# Side-chain substitutions in a minibinder for ribosomal protein bL20

The starting design is an 88-residue minibinder that lays its second and third helices along a largely helical surface of its target, large ribosomal subunit protein bL20 from Mycoplasma mycoides subsp. mycoides SC.

Target sequence: MARVKYGKVKVTRARRKRWIKLAKGYFGTKKSSYKKAHEQVIRSMAYAFIGRKERKRDFRSLWIVRINAAVRPEGLSYSTFMHGLKLANININRKMLSELAINNNEEFKKIVKQAKKALNK

Starting binder: GEGEDEDEFSEEEVRLLIRLYTHGYRMAVRMLTLDFREEIRERIEENREFGESPEQLREDLRDEVREFRERLRNAFRIFLRYLRGVLQ

Backbone model:
């Protein structure tokens, strides 16, 4: 392991001191006079506990838009394509479909063909 | 040769930090809950706009619940780590 253990401890102490200063400001004044500023302190602490967010949810709309754009040249809308996949009993999530449309277009076209075939029944 | 009071917190400072962390944790849970409710609304709106099956909506909502539970668990774990760092 090649990490600076003592430097990380020092940063933790500095962070605790920062929060002590903020806590004293939050609890040490009349709450009615500084309510909005006090809520900002608590919000900042909350963000520290929430941590870094995985960005999977932010990409969902992008996946749908990409799939829609990829099936339009084949004469399908997104909803028609997804219905065709259900009829063909193909269970591939939107992320994988989006990635296939971009990275493996030949495999994606095979899936579209299967969906089209199912829709014509 | 470190700073004389850098590594020691008074009893009052410990109590203030615990109170601040607890208030911050409660706010974190509230923020995650509001975000979760917004995600649920977005999944329902996407289903309406793009005509996805009811089965697909149910799976999407189940995924949202799973992610929300993981985020809550992680926030609690980090909160406990902060508490342990004060209590030693």

Residues belong to the binder unless marked as the target's. Helix 2, from L16 to L32, covers a hydrophobic strip that includes target W19, F27, M45, F49 and I50, while I78, F79 and Y82 of helix 3 gather around target F49. Farther along, acidic side chains meet target R57, R60 and R94, and the loop residue F50 rests on target I64 and Y78.

All structures and all changes in binding described here are computed, not measured. Each candidate is made from and compared with the parent sequence, the best design so far.

1. True or false: R19M/Y21A/F50M weakens predicted binding. True, and by a wide margin. In the parent, R19 lies against target F27, Y21 against target W19, M45 and F49, and F50 against target I64 and Y78. The candidate has no reliable placement. Losing aromatic surface is a plausible cause, but no substitution can be blamed alone.

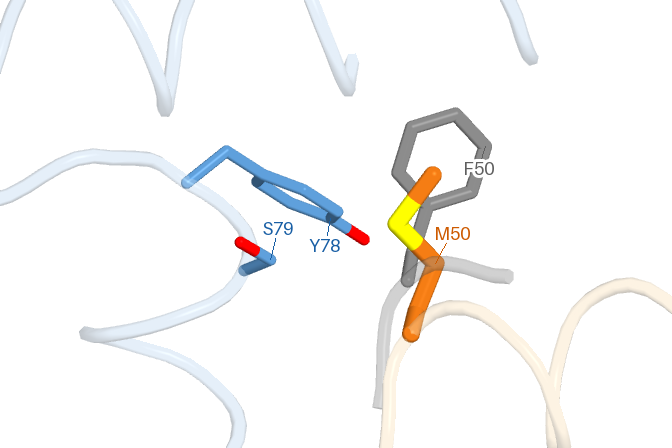
F50M near target Y78 and S79, with the parent overlaid on the new pose; the old side chain is gray, the new one orange and target residues blue. Each close-up shows one of several predicted models, with close polar atoms joined by dashes; a bond that most other predictions lack is treated as absent in the text.

2. How does L61I rate as a modification? Very harmful, most likely. L61, in helix 3, has no lasting contact with the target, yet the candidate no longer docks convincingly. The contacts do not explain this; perhaps beta-branched isoleucine suits the helix less well.

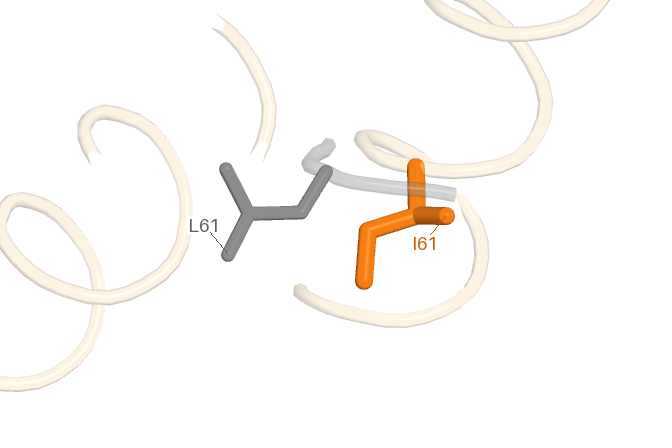
L61I, with no target residue near enough to draw.

3. Would the binder bind better or worse after Y21H/H23R/I78S? Probably worse, by prediction. In the parent, Y21 and I78 share target F49, and H23 touches target I42. More polar side chains may fit this greasy surface poorly, though the new pose is too uncertain to tell.

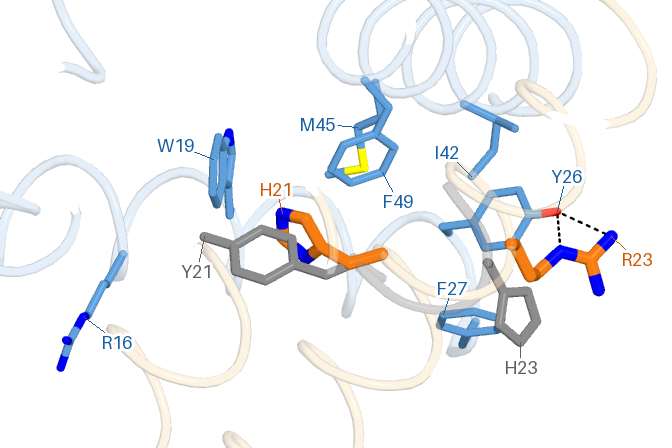
Y21H and H23R with target R16, W19, Y26, F27, I42, M45 and F49.

4. Does binding survive E45R/E67D intact? No, it is predicted to weaken sharply, with no dependable pose. E45 in helix 2 has no regular target partner, and E67 in helix 3 only grazes target R57, so contacts explain little. Reversing a negative charge may be costly against so basic a target.

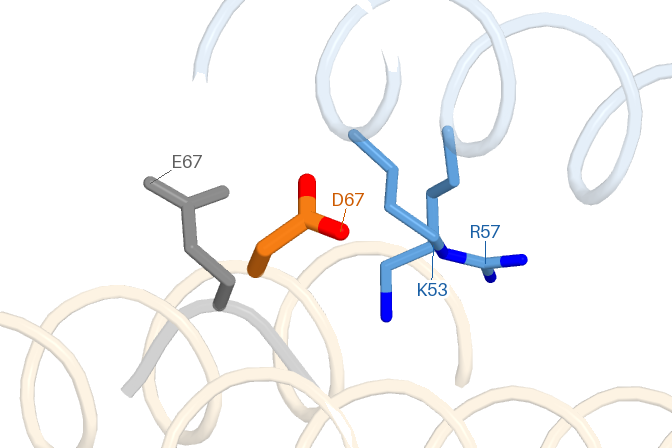
E67D with target K53 and R57.

5. Quick check on L16S/G51L: gain, loss, or wash? A large predicted loss. In the parent, L16 leans on target K24 and F27, and G51 brushes target S79; the candidate's placement is unresolved. Serine offers less nonpolar surface and leucine restricts a loop more than glycine does, so either could matter.

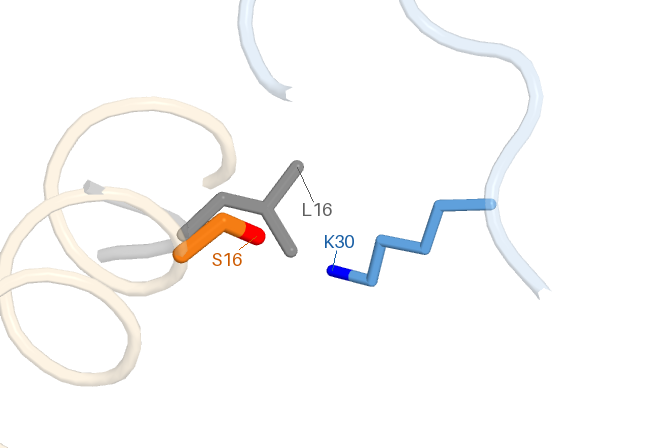
L16S near target K30, with the parent overlaid on the new pose.

6. True or false: Y21M/L32K/E64L makes a weaker binder. True, it is modelled as far weaker, without a trustworthy pose. It removes the ring beside target W19, M45 and F49, puts a charge where L32 meets target I50, and deletes the acid paired with target R57. Any of these could contribute.

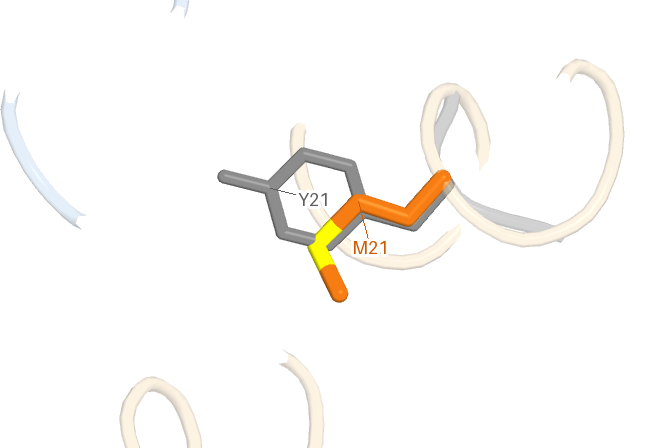
Y21M, with the parent overlaid on the new pose and no target residue near enough to draw.

7. How does E46L/I78S/V86A rate? Beneficial, most likely, and it becomes the parent sequence. Position 46 in helix 2 moves from target R60 to target S61 and I64, where leucine plausibly extends the hydrophobic patch beside F50. S78 still meets target F49, and position 86 still only skims target R16. Elsewhere, H23 reaches target F27 and E64 pairs with target R60. The substitutions arrive together, so none earns sole credit.

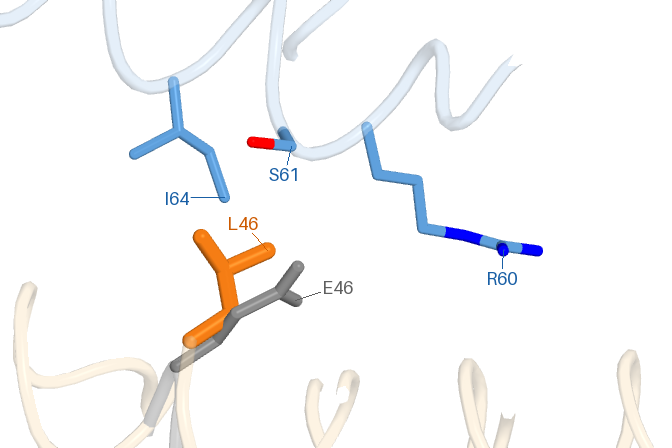
E46L with target R60, S61 and I64.

8. Is binding better or worse after E13I/L32Y/D35W? Much worse, the prediction says, and no clear pose emerges. Isoleucine cannot keep E13's salt bridge to target K24. The larger rings may also crowd helix 2, where L32 touches target I50 and D35 has no settled partner.

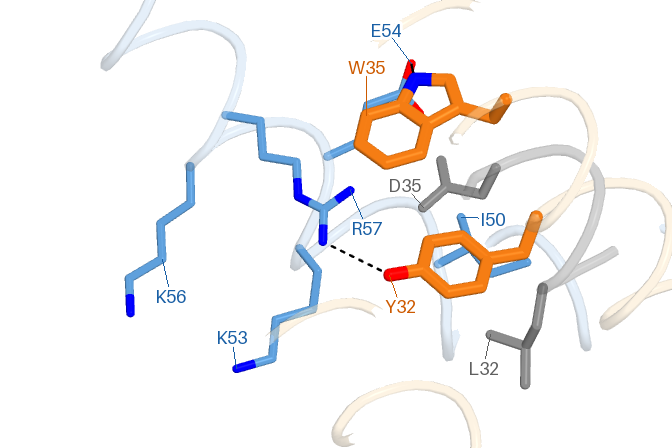
D35W and L32Y with target I50, K53, E54, K56 and R57.

9. Does binding survive A28F/F50R intact? No, computed binding falls steeply and the docking becomes uncertain. A28 sits against target A46 and I50, probably with little room for a ring. F50 nestles among target I64, V65, N68 and Y78, an uncharged patch that may accommodate arginine badly.

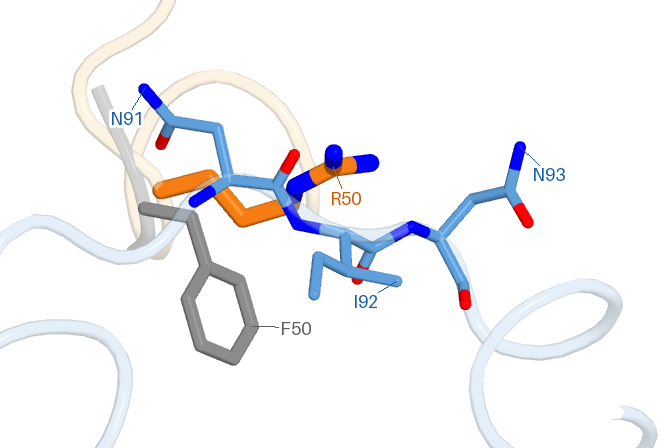
F50R near target N91, I92 and N93, with the parent overlaid on the new pose.

10. Is F9L/E39D a gain, a loss, or a wash? A predicted wash, so the parent stays. The loop residue F9 touches target R16, K17 and I20, whereas L9 keeps only the arginine. D39 forms a salt bridge to target R57 that this parent's E39 lacks. Elsewhere, E6 pairs with target R13 while L46 leaves target I64, so gains and losses may cancel.

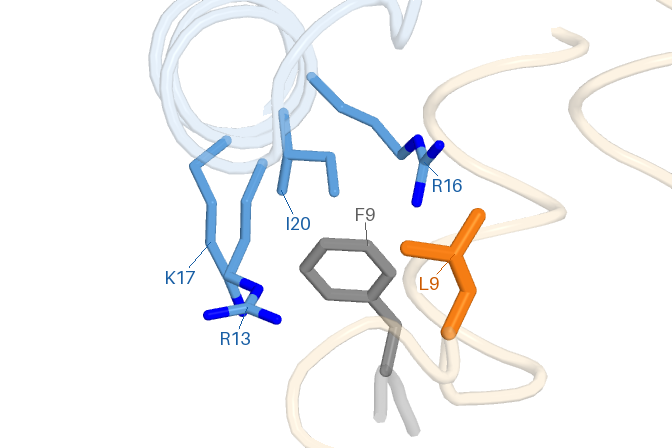
F9L with target R13, R16, K17 and I20.

11. True or false: E64D makes a weaker binder. False, it is predicted to be stronger and becomes the parent sequence. The shorter acid in helix 3 keeps the salt bridge to target R60, despite lying near the like-charged target D58. D60 gains a backbone hydrogen bond with target R60, and R43 stops pressing against that arginine. The shorter reach may let this charged cluster settle more comfortably.

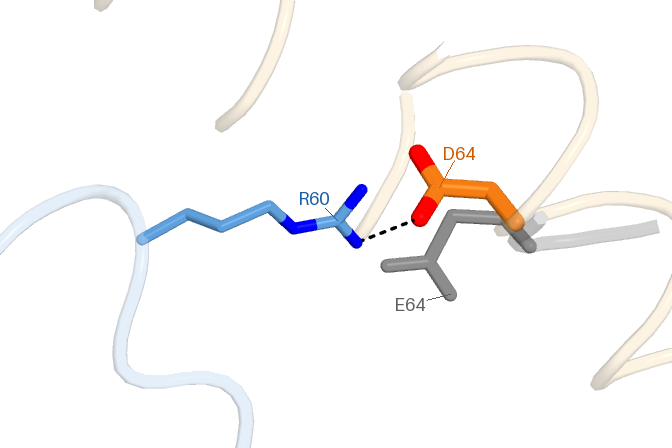
E64D with target R60.

12. How does F9L/S78N rate? Beneficial, by prediction, and both substitutions carry forward. N78 keeps serine's contact with target F49 and adds a hydrogen bond to its backbone, while L9 again retains only target R16. H23 gains a hydrogen bond to target H38, though E13 loses its bridge to target K24. The earlier wash involving F9L hints that asparagine's longer polar reach is what helps, but no candidate isolates it.

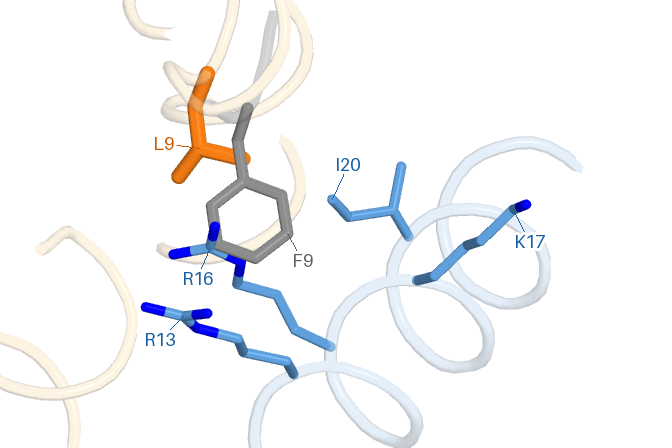
F9L beside target R13, R16, K17 and I20.

13. Would binding be better or worse after A28R/R43I/N78I? Far worse, as modelled, with no credible placement. The substitutions remove the side chains that bond to target D58 (R43) and the target F49 backbone (N78). They also put a long cation where A28 fits against target A46, F49 and I50. Crowding would fit the A28F result too, though neither is tested alone.

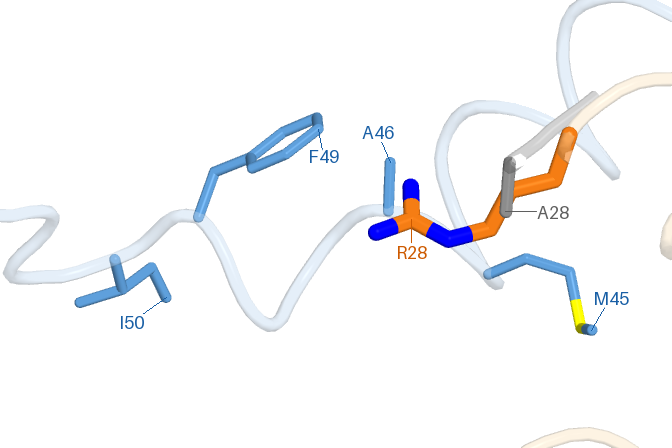
A28R with target M45, A46, F49 and I50.

14. Does binding survive Q56Y/D63E intact? Yes, it is expected to stay about level, and the parent is kept. In helix 3, Y56 retains target R94 and adds target M82, while the longer E63 firms up a faint contact with target R60. Losses elsewhere, including L16's hold on target A23 and F27, may offset this.

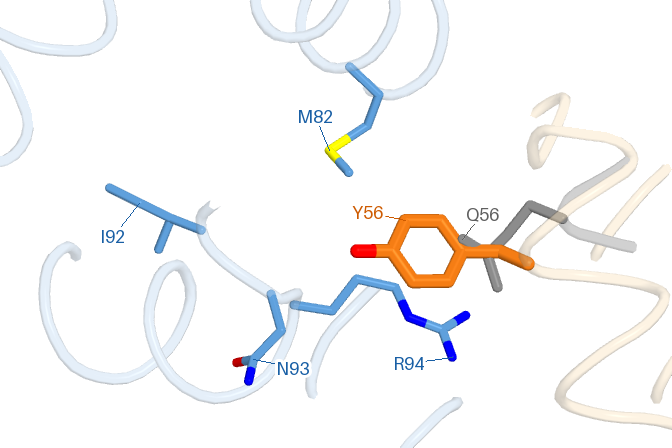
Q56Y with target M82, I92, N93 and R94.

15. Quick check on L32F/R43Q: gain, loss, or wash? A predicted loss. F32 meets target I50 as leucine does. Q43 replaces a like-charge approach to target R60 with a hydrogen bond, but gives up the salt bridge to target D58. Y21 also slips off target W19 and F49, so the cost may lie in either region, despite new contacts for L17 and L20.

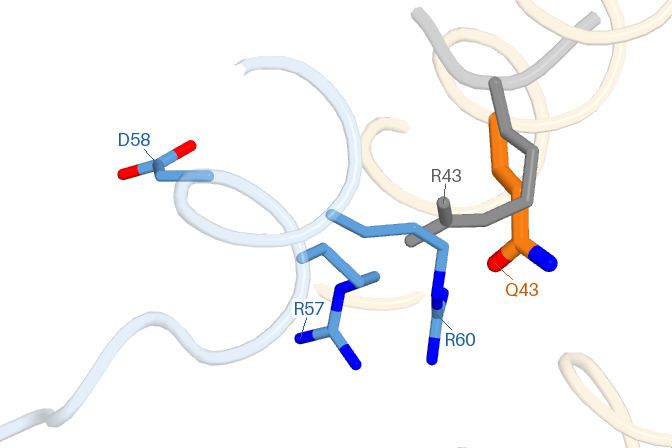
R43Q with target R57, D58 and R60.

16. True or false: E52V weakens binding. False; predicted binding barely shifts, and the parent stays. The loop residue E52 hydrogen-bonds to target Y78 and pairs with target R94, whereas valine hardly reaches target I64 and Y78. Those polar bonds may be worth little overall, perhaps because water competes for them.

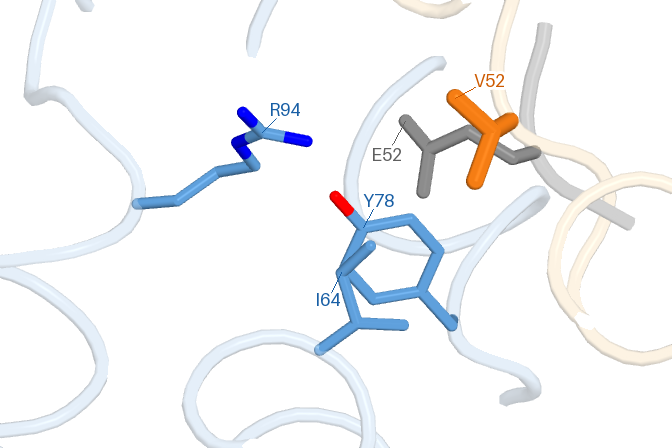
E52V with target I64, Y78 and R94.

17. How does Y21F/D35Y/R71E rate? Very harmful, most likely, with the pose left undetermined. Y21 loses its hydroxyl beside target W19, M45 and F49; D35, at the fringe of target R55, becomes bulky; and R71 reverses charge beside target E54 and R55. The contacts do not single out a cause.

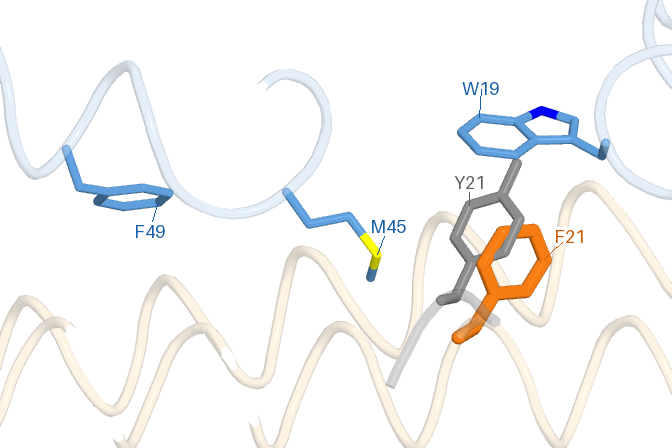
Y21F with target W19, M45 and F49.

The best design overall is candidate 12, which carries F9L/E46L/E64D/I78N/V86A relative to the start. It is predicted to bind far better than the starting design, with moderate confidence in its modelled interface.

Final binder: GEGEDEDELSEEEVRLLIRLYTHGYRMAVRMLTLDFREEIRERIELNREFGESPEQLREDLRDDVREFRERLRNAFRNFLRYLRGALQ

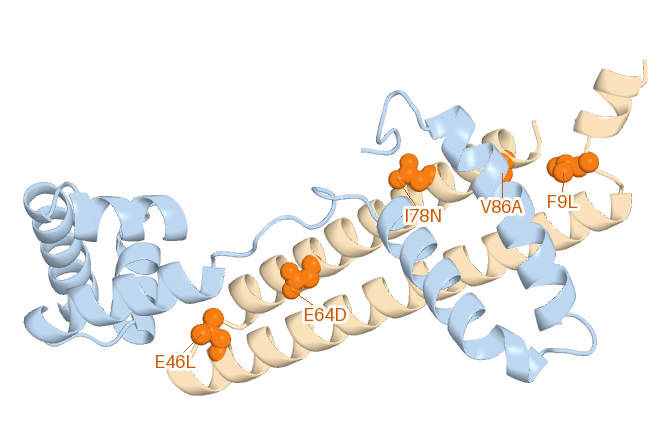
The final complex, with the target pale blue, the binder pale orange and side chains that differ from the start as orange spheres.

The predictions favor a largely nonpolar helix 2 face along the target strip from W19 to I50, built on L16, L20, Y21, M27, M31 and L32 with a small residue at 28. F79 and Y82 flank target F49, and asparagine at 78 can bond to its backbone. Around target I64, the favored designs place leucine at 46 and phenylalanine at 50. In the charged region, they set aspartates at 60 and 64 against target R60, with R43 paired to target D58. Positions 9, 52, 56 and 63 appear more forgiving.

The predictions disfavor isoleucine at 61, even without a steady target contact there. They also disfavor candidates that enlarge A28 or replace Y21, L32, R43 or F50, although those warnings rest on substitutions made in groups.